Side-chain changes in a minibinder against ribonuclease VapC

The target was ribonuclease VapC from Phyllobacteriaceae, or possibly one domain of it, with the sequence: MIVLDTNVVSALMKPSDHPDIAGWLNQWPERLVRTTSITIMELNYGIHRLPFGRKRRELTESLQTLRRQYLQEVLAFDQDAAEFTATLLANAHSVGRNLDFPDTQIAGIVLANNATLATRNIRDFEGLGLKLVNPWD

The 70-residue minibinder started as: EPPPDVDFDSLRRAARRIIRRYKARGDTPESRRRIRNARRNIVTLDELEREQRRRRRREGSDSGRHRRRR

This is the structural model for those sequences.
């Protein structure tokens, strides 16, 4: 199972700007590709901030198309994800590391599903006990 | 700069708490699936811990000693 974080899904919404990322995704069987409810929240927040118009419509349609083709199942922030997230936050607090809360929730979901996280920002997720891949590498 | 250390013991304890929770809820297909997944997490965490230890040895785990010799 490969979980796409927000920067990977965002790149796939604009494939002409990121042709290598679309090619990278084709290495994975569709049934193994997921994203998280946190990523969906972040992308929808970005879309809902836009004024009504062509850009907002295009991004809305692009996300909807991706969800139908590749992201039919969205991984929830459930009680198991919350358990791992709480553990990661407590560990970070004990050593004075500041974690981005949405990123830590994504990490909790990835741990709860024993998945690999695809992200551009490998360094933000290092030290959290995750399997990581950077599609831009 | 080396990657931050992972607290593998705390993550394994989290997985064991998950297992205990689903065992307490009764034997269902969902609880069996969740328990299997949490057990696989423990195996994955053990594997990542071994990999981290091998990486630290290649990078010269004594580099901190050189910085303290002043």
């Amino acid at each position: 199972m490969i979980v796409l974080d927000t920067n990977v899904v965002s790149a796939l919404m604009k494939p002409s700007d990121h042709p290598d990322i679309a090619g990278w995704l084709n290495q994975w069987p569709e049934r193994l590709v997921r994203t998280t409810s946190i990523t969906i929240m972040e992308l929808n927040y970005g879309i809902h901030r836009l004024p009504f118009g062509r850009k907002r419509r295009e991004l809305t349609e692009s996300l909807q198309t991706l969800r139908r083709q590749y992201l039919q199942e969205v991984l929830a922030f459930d009680q198991d994800a919350a358990e791992f997230t709480a553990t990661l936050l407590a560990n970070a607090h004990s050593v004075g590391r500041n974690l981005d809360f949405p990123d830590t929730q994504i990490a909790g979901i990835v741990l709860a599903n024993n998945a690999t996280l695809a992200t551009r920002n490998i360094r933000d997720f290092e030290g959290l006990g995750l399997k990581l891949v950077n599609p831009w590498d | 700069e080396p990657p931050p250390d992972v607290d593998f013991d705390s993550l394994r304890r989290a997985a064991r708490r998950i297992i205990r929770r689903y065992k307490a809820r009764g034997d269902t297909p969902e609880s069996r699936r969740r328990i299997r997944n949490a057990r696989r997490n423990i195996v994955t965490l053990d594997e990542l811990e071994r990999e981290q230890r091998r990486r630290r040895r290649r990078e010269g785990s004594d580099s901190g000693r050189h910085r303290r010799r002043r």

The site comprised acidic target residues D78, D80 and E83, a largely nonpolar helical patch of F84, T87, L88 and L111, and a rim including N91, N114 and the loop from G127 to K131. The binder met it with an N-terminal loop and two helices. All structures and binding outcomes here were computed, and none came from an assay. Each step changed binder residues in the best design so far, the incumbent.

The first step was A14W/R17P/R21E, and predicted binding went sharply down. Binder A14 had rested against target F84 and T87, while R17 and R21 formed salt bridges to target E83 and D80. The variant could not be placed reliably. Crowding by tryptophan, proline within the first helix and charge reversal beside an acid were all plausible causes.

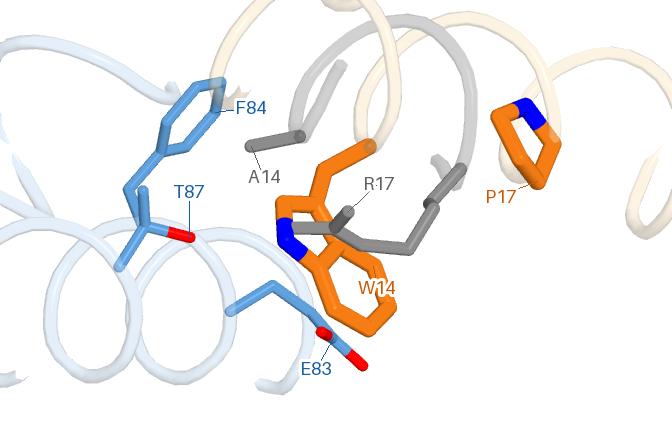
A14W and R17P near target E83, F84 and T87, with old side chains gray, new ones orange and target residues blue. Here and below, any dashes link polar atoms that lie close in one sampled model; the text goes by what most predictions agree on, which may be fewer bonds.

L11E/A15R left a much weaker predicted binder. L11 had lain against target T87 and L88, and A15 had grazed target F84. The binder moved to a different pose, with E11 and R15 hydrogen-bonding to the target backbone at M1 and N113, suggesting that the nonpolar patch accepted charge poorly.

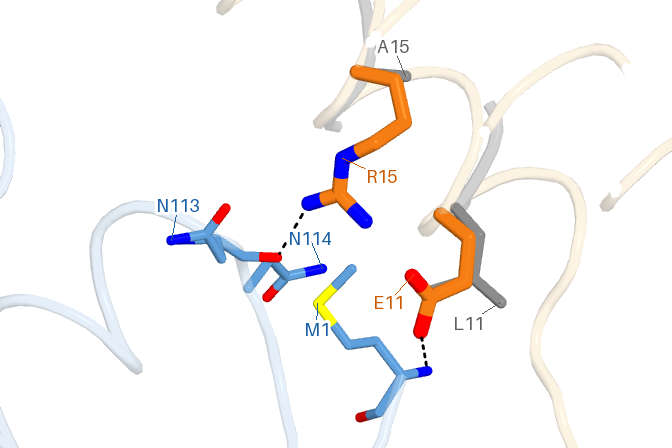
L11E and A15R with target M1, N113 and N114, the old binder overlaid on the new pose.

Next came S10L/N41T/R57E, which helped predicted binding and became the incumbent. Binder position 10 traded a hydrogen bond to target N91 for packing. T41 kept the hydrogen bond to the target L111 backbone and gained packing against target F84 and L111, a dual role suited to threonine's hydroxyl and methyl groups. Position 57 made no lasting contact, and no change could be credited alone.

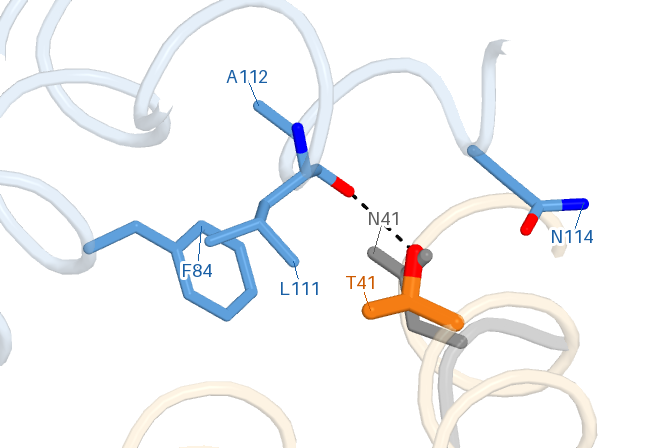
N41T with target F84, L111, A112 and N114.

For V6Y/T41Y, predicted binding was far down. V6 had touched target L88 and shared a backbone hydrogen bond with target G127, and Y6 did neither. Y41 still met target F84 and L111, but its hydrogen bond moved to the target G129 backbone. One or both rings may have been too large.

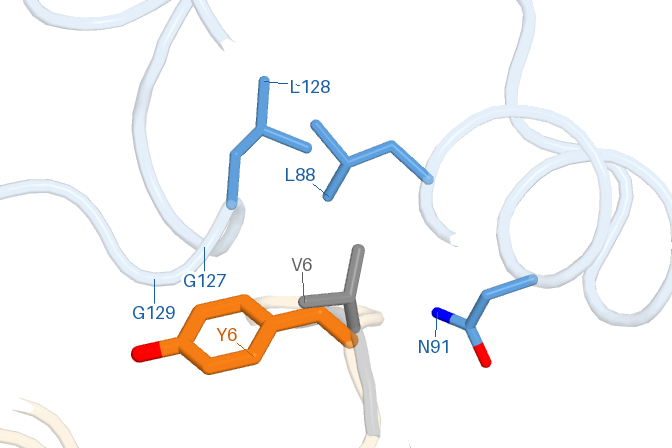
V6Y with target L88, N91, G127 and L128.

L10D/A15V left the modelled binder weaker. D10 hydrogen-bonded to target N91 where leucine had packed. V15 kept alanine's contact with target F84, but binder T41 lost its own, so the larger side chain may have disturbed the fit around that ring.

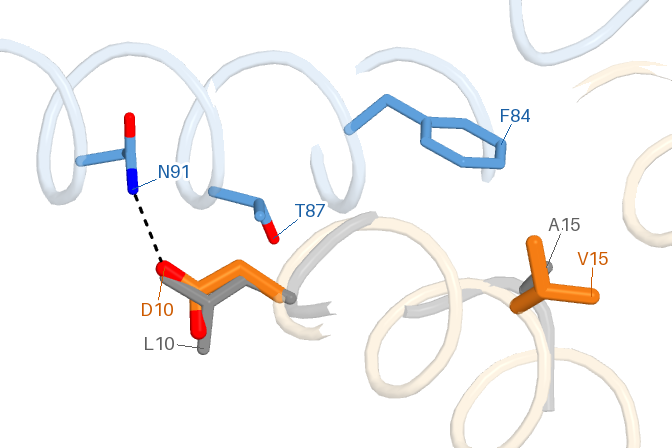
L10D and A15V with target F84, T87 and N91.

The next step, F8Y/Y22H, improved predicted binding and was carried forward. H22 packed against and hydrogen-bonded to target D80 as tyrosine had, while position 8 loosened its contact with target G129. Binder V6 gained contacts with target N91 and G127, but the changed residues offered no clear explanation themselves.

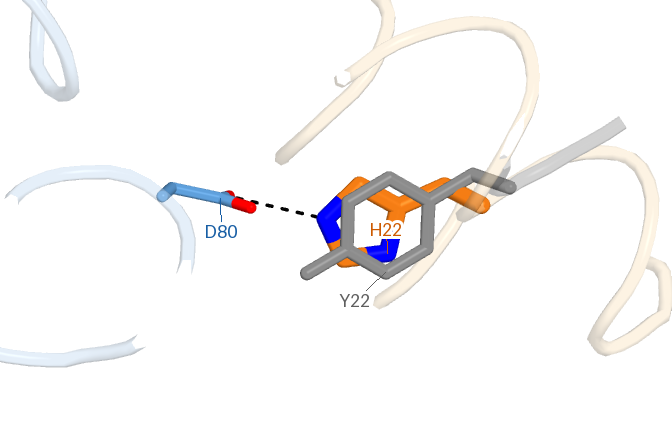
Y22H with target D80.

With D5M/G60A, predicted binding was flat, and the incumbent stayed. Methionine lay against target G127 as aspartate had, and position 60 remained out of steady contact. The charge at binder position 5 appeared dispensable.

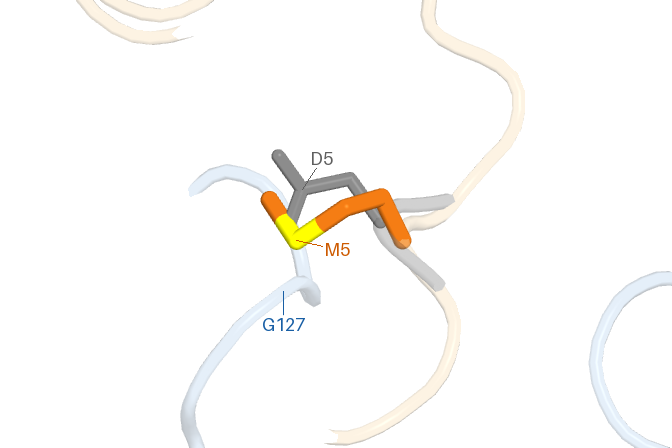
D5M with target G127.

Y8L/I18H gave a weaker predicted binder. Position 8 only brushed target G129 in either form. H18 retained isoleucine's contacts with target D80, E83 and F84 and added a hydrogen bond to E83, against which binder R17 stopped packing. That bond may not have repaid the cost of burying a polar ring.

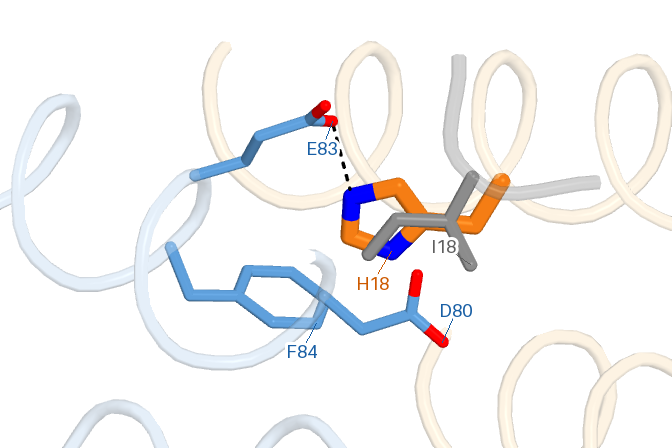
I18H with target D80, E83 and F84.

D5G/T44L/L48A followed, and it hurt predicted binding. G5 kept little contact with target G127, L44 lacked the hydroxyl that had bonded to target N114, and A48 no longer reached target G129 and L130. Any of these losses along the rim could have contributed.

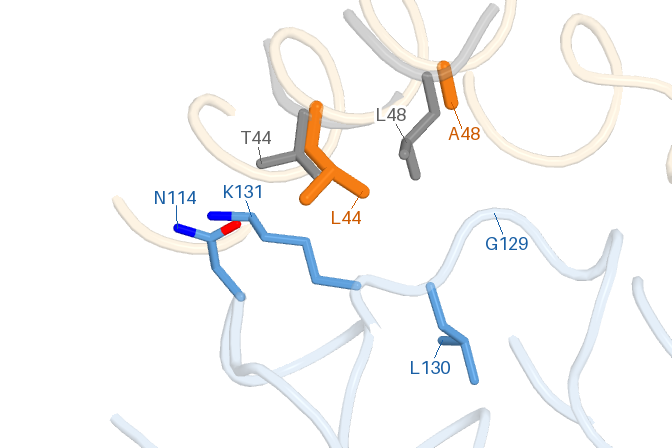
T44L and L48A with target N114, G129, L130 and K131.

For L11D/A14Q/R17F, computed binding fell steeply, and no dependable pose emerged. The changes put polar groups where L11 and A14 had covered target F84, T87 and L88, and removed the charge paired with target E83. This probably mismatched both the nonpolar and the acidic patches.

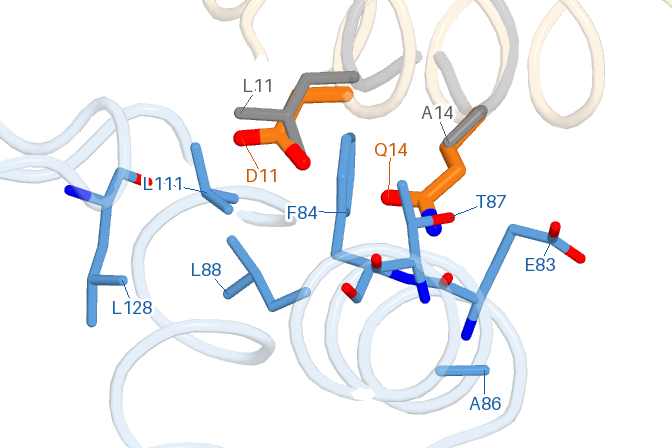
L11D and A14Q overlaid on the earlier pose, with target residues including F84, T87 and L88.

V6R/R34A/L48F left the binder weaker in the prediction. R6 kept only packing against target G127, losing valine's other contacts and its backbone hydrogen bond. A34 gave up the salt bridges to target D78 and D80. F48 added contact with target K131, apparently too little to compensate.

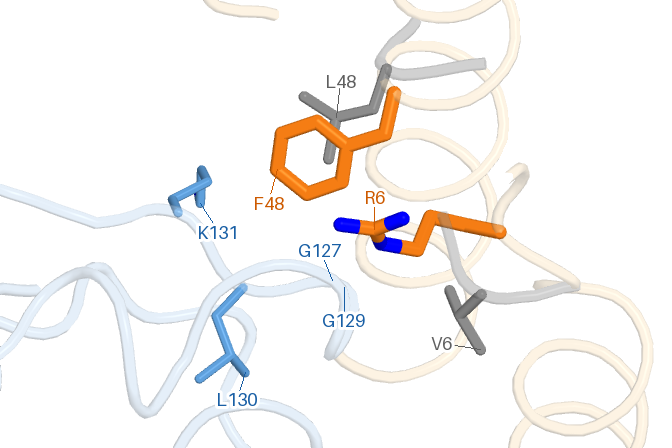
V6R and L48F with target G127, G129, L130 and K131, the old binder overlaid on the new pose.

I18H/T44E came next and reduced predicted binding. H18 again hydrogen-bonded to target E83, and position 44 exchanged its hydrogen bond to target N114 for a salt bridge with target K131. Binder T41 lost its packing against target F84 and L111, which may have outweighed the new polar contacts.

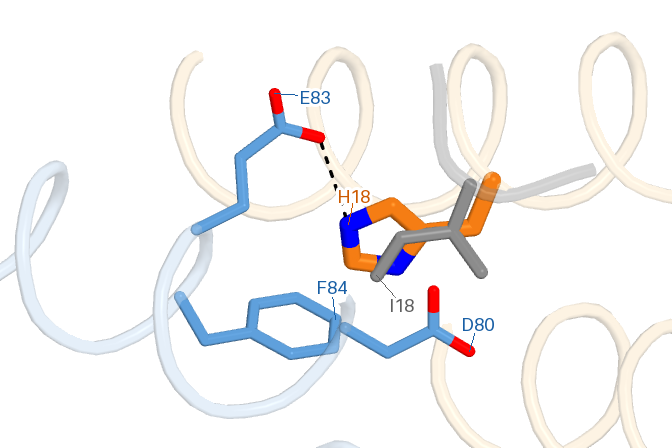
I18H with target D80, E83 and F84.

With V6Y/A15Y/I18R, predicted binding was sharply down, and the pose was uncertain. V6 had fitted between target L88 and the G127 loop, while A15 and I18 both touched target F84. Larger side chains plausibly overfilled these spaces, although no contacts were available to confirm it.

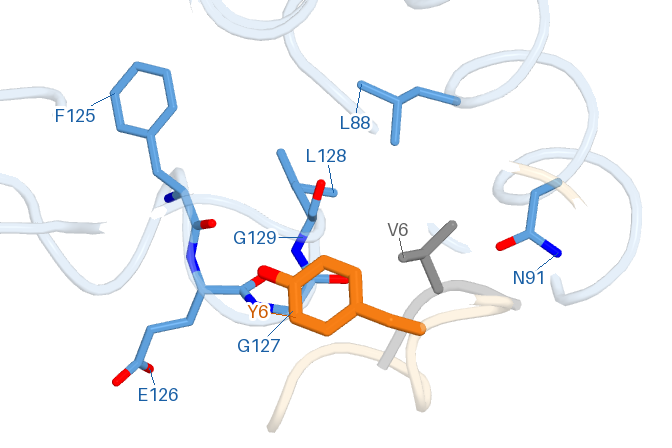
V6Y overlaid on the earlier pose, with target L88, N91 and F125 through G129.

L11F/R34Y produced a far weaker predicted binder. F11 kept leucine's contacts and also reached target L111 and L128, but Y34 lost the salt bridges to target D78 and D80, and binder V6 lost its backbone bond to target G127. Wider nonpolar contact seemingly did not replace those interactions, and the F11 ring may itself have displaced the binder loop.

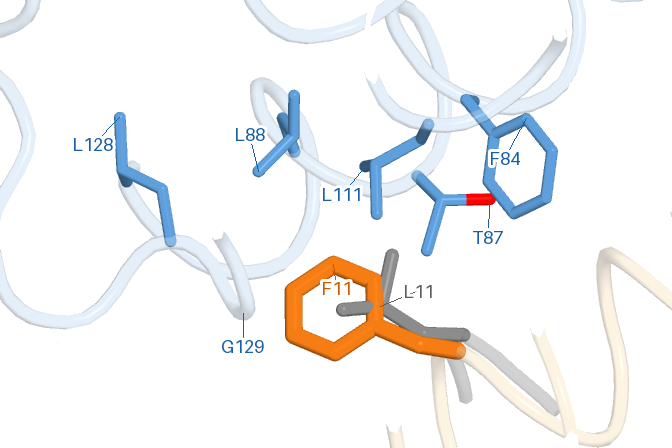
L11F with target F84, T87, L88, L111 and L128.

Then came A15N/R21Q/R40Y, which badly hurt predicted binding. A15 had touched target F84, R21 had paired with target D80, and R40 had lain against target N114. With no reliable pose, a polar group beside F84 and a lost charge pair remained only possible causes.

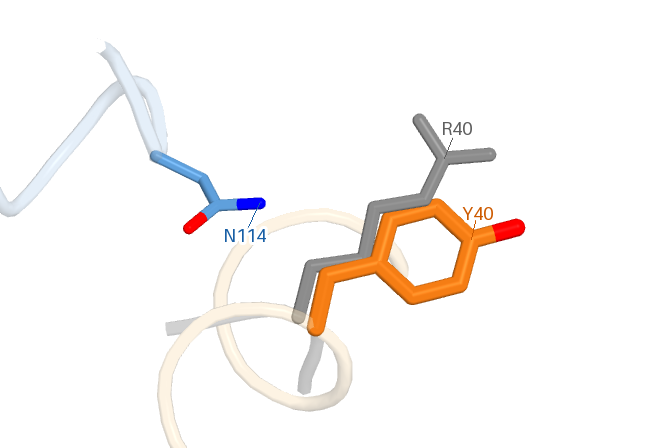
R40Y with target N114.

For L10P/Q52Y, predicted binding was about level, and the changes were not kept. P10 maintained contact with target N91, perhaps because proline is more easily accepted near a helix start. Y52 newly reached target E126 and G127, while binder V6 lost its backbone bond to G127, so gains and losses may have cancelled.

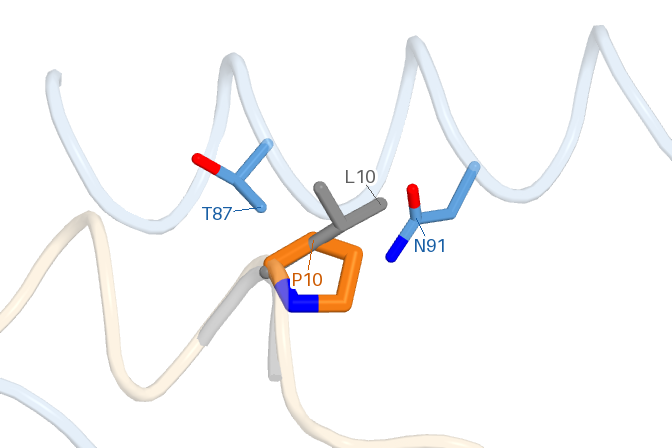
L10P with target T87 and N91.

R33P/L48F left a roughly equal predicted binder, and the incumbent stood. Position 33 lost only a glancing contact with target N113. F48 kept leucine's contacts with target G129 and L130 and added K131, suggesting that this edge had room for a ring.

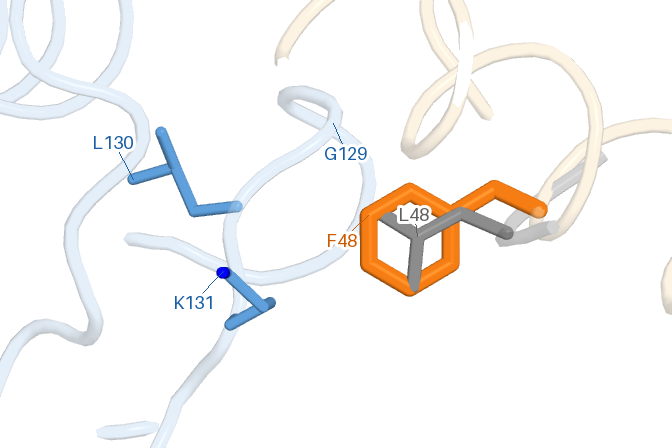
L48F with target G129, L130 and K131.

The best design carried F8Y/S10L/Y22H/N41T/R57E and was predicted to bind far better than the start, with a confidently modelled interface. Its sequence was: EPPPDVDYDLLRRAARRIIRRHKARGDTPESRRRIRNARRTIVTLDELEREQRRRREREGSDSGRHRRRR

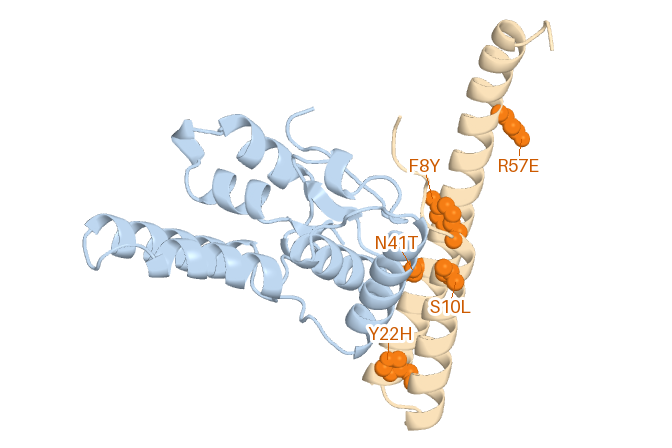
The final complex, with the target pale blue, the binder pale orange and side chains that differ from the start as orange spheres.

Overall, the predictions favored compact nonpolar side chains over target F84, T87 and L88, namely binder V6, L11 and I18, with alanines at 14 and 15. Around them, they favored binder R17, R21 and R34 against target D78, D80 and E83, with H22 hydrogen-bonding to D80 and L10 resting on target N91. Threonines at binder 41 and 44 combined packing with hydrogen bonds to the target L111 backbone and N114, and binder position 48 accepted leucine or phenylalanine.

Because changes always came in groups, these preferences were inferences. The predictions disfavored designs that added bulk or polarity at binder positions 6, 11, 14, 15 and 18, removed the salt-bridging arginines, or replaced either threonine, even when new contacts formed in exchange.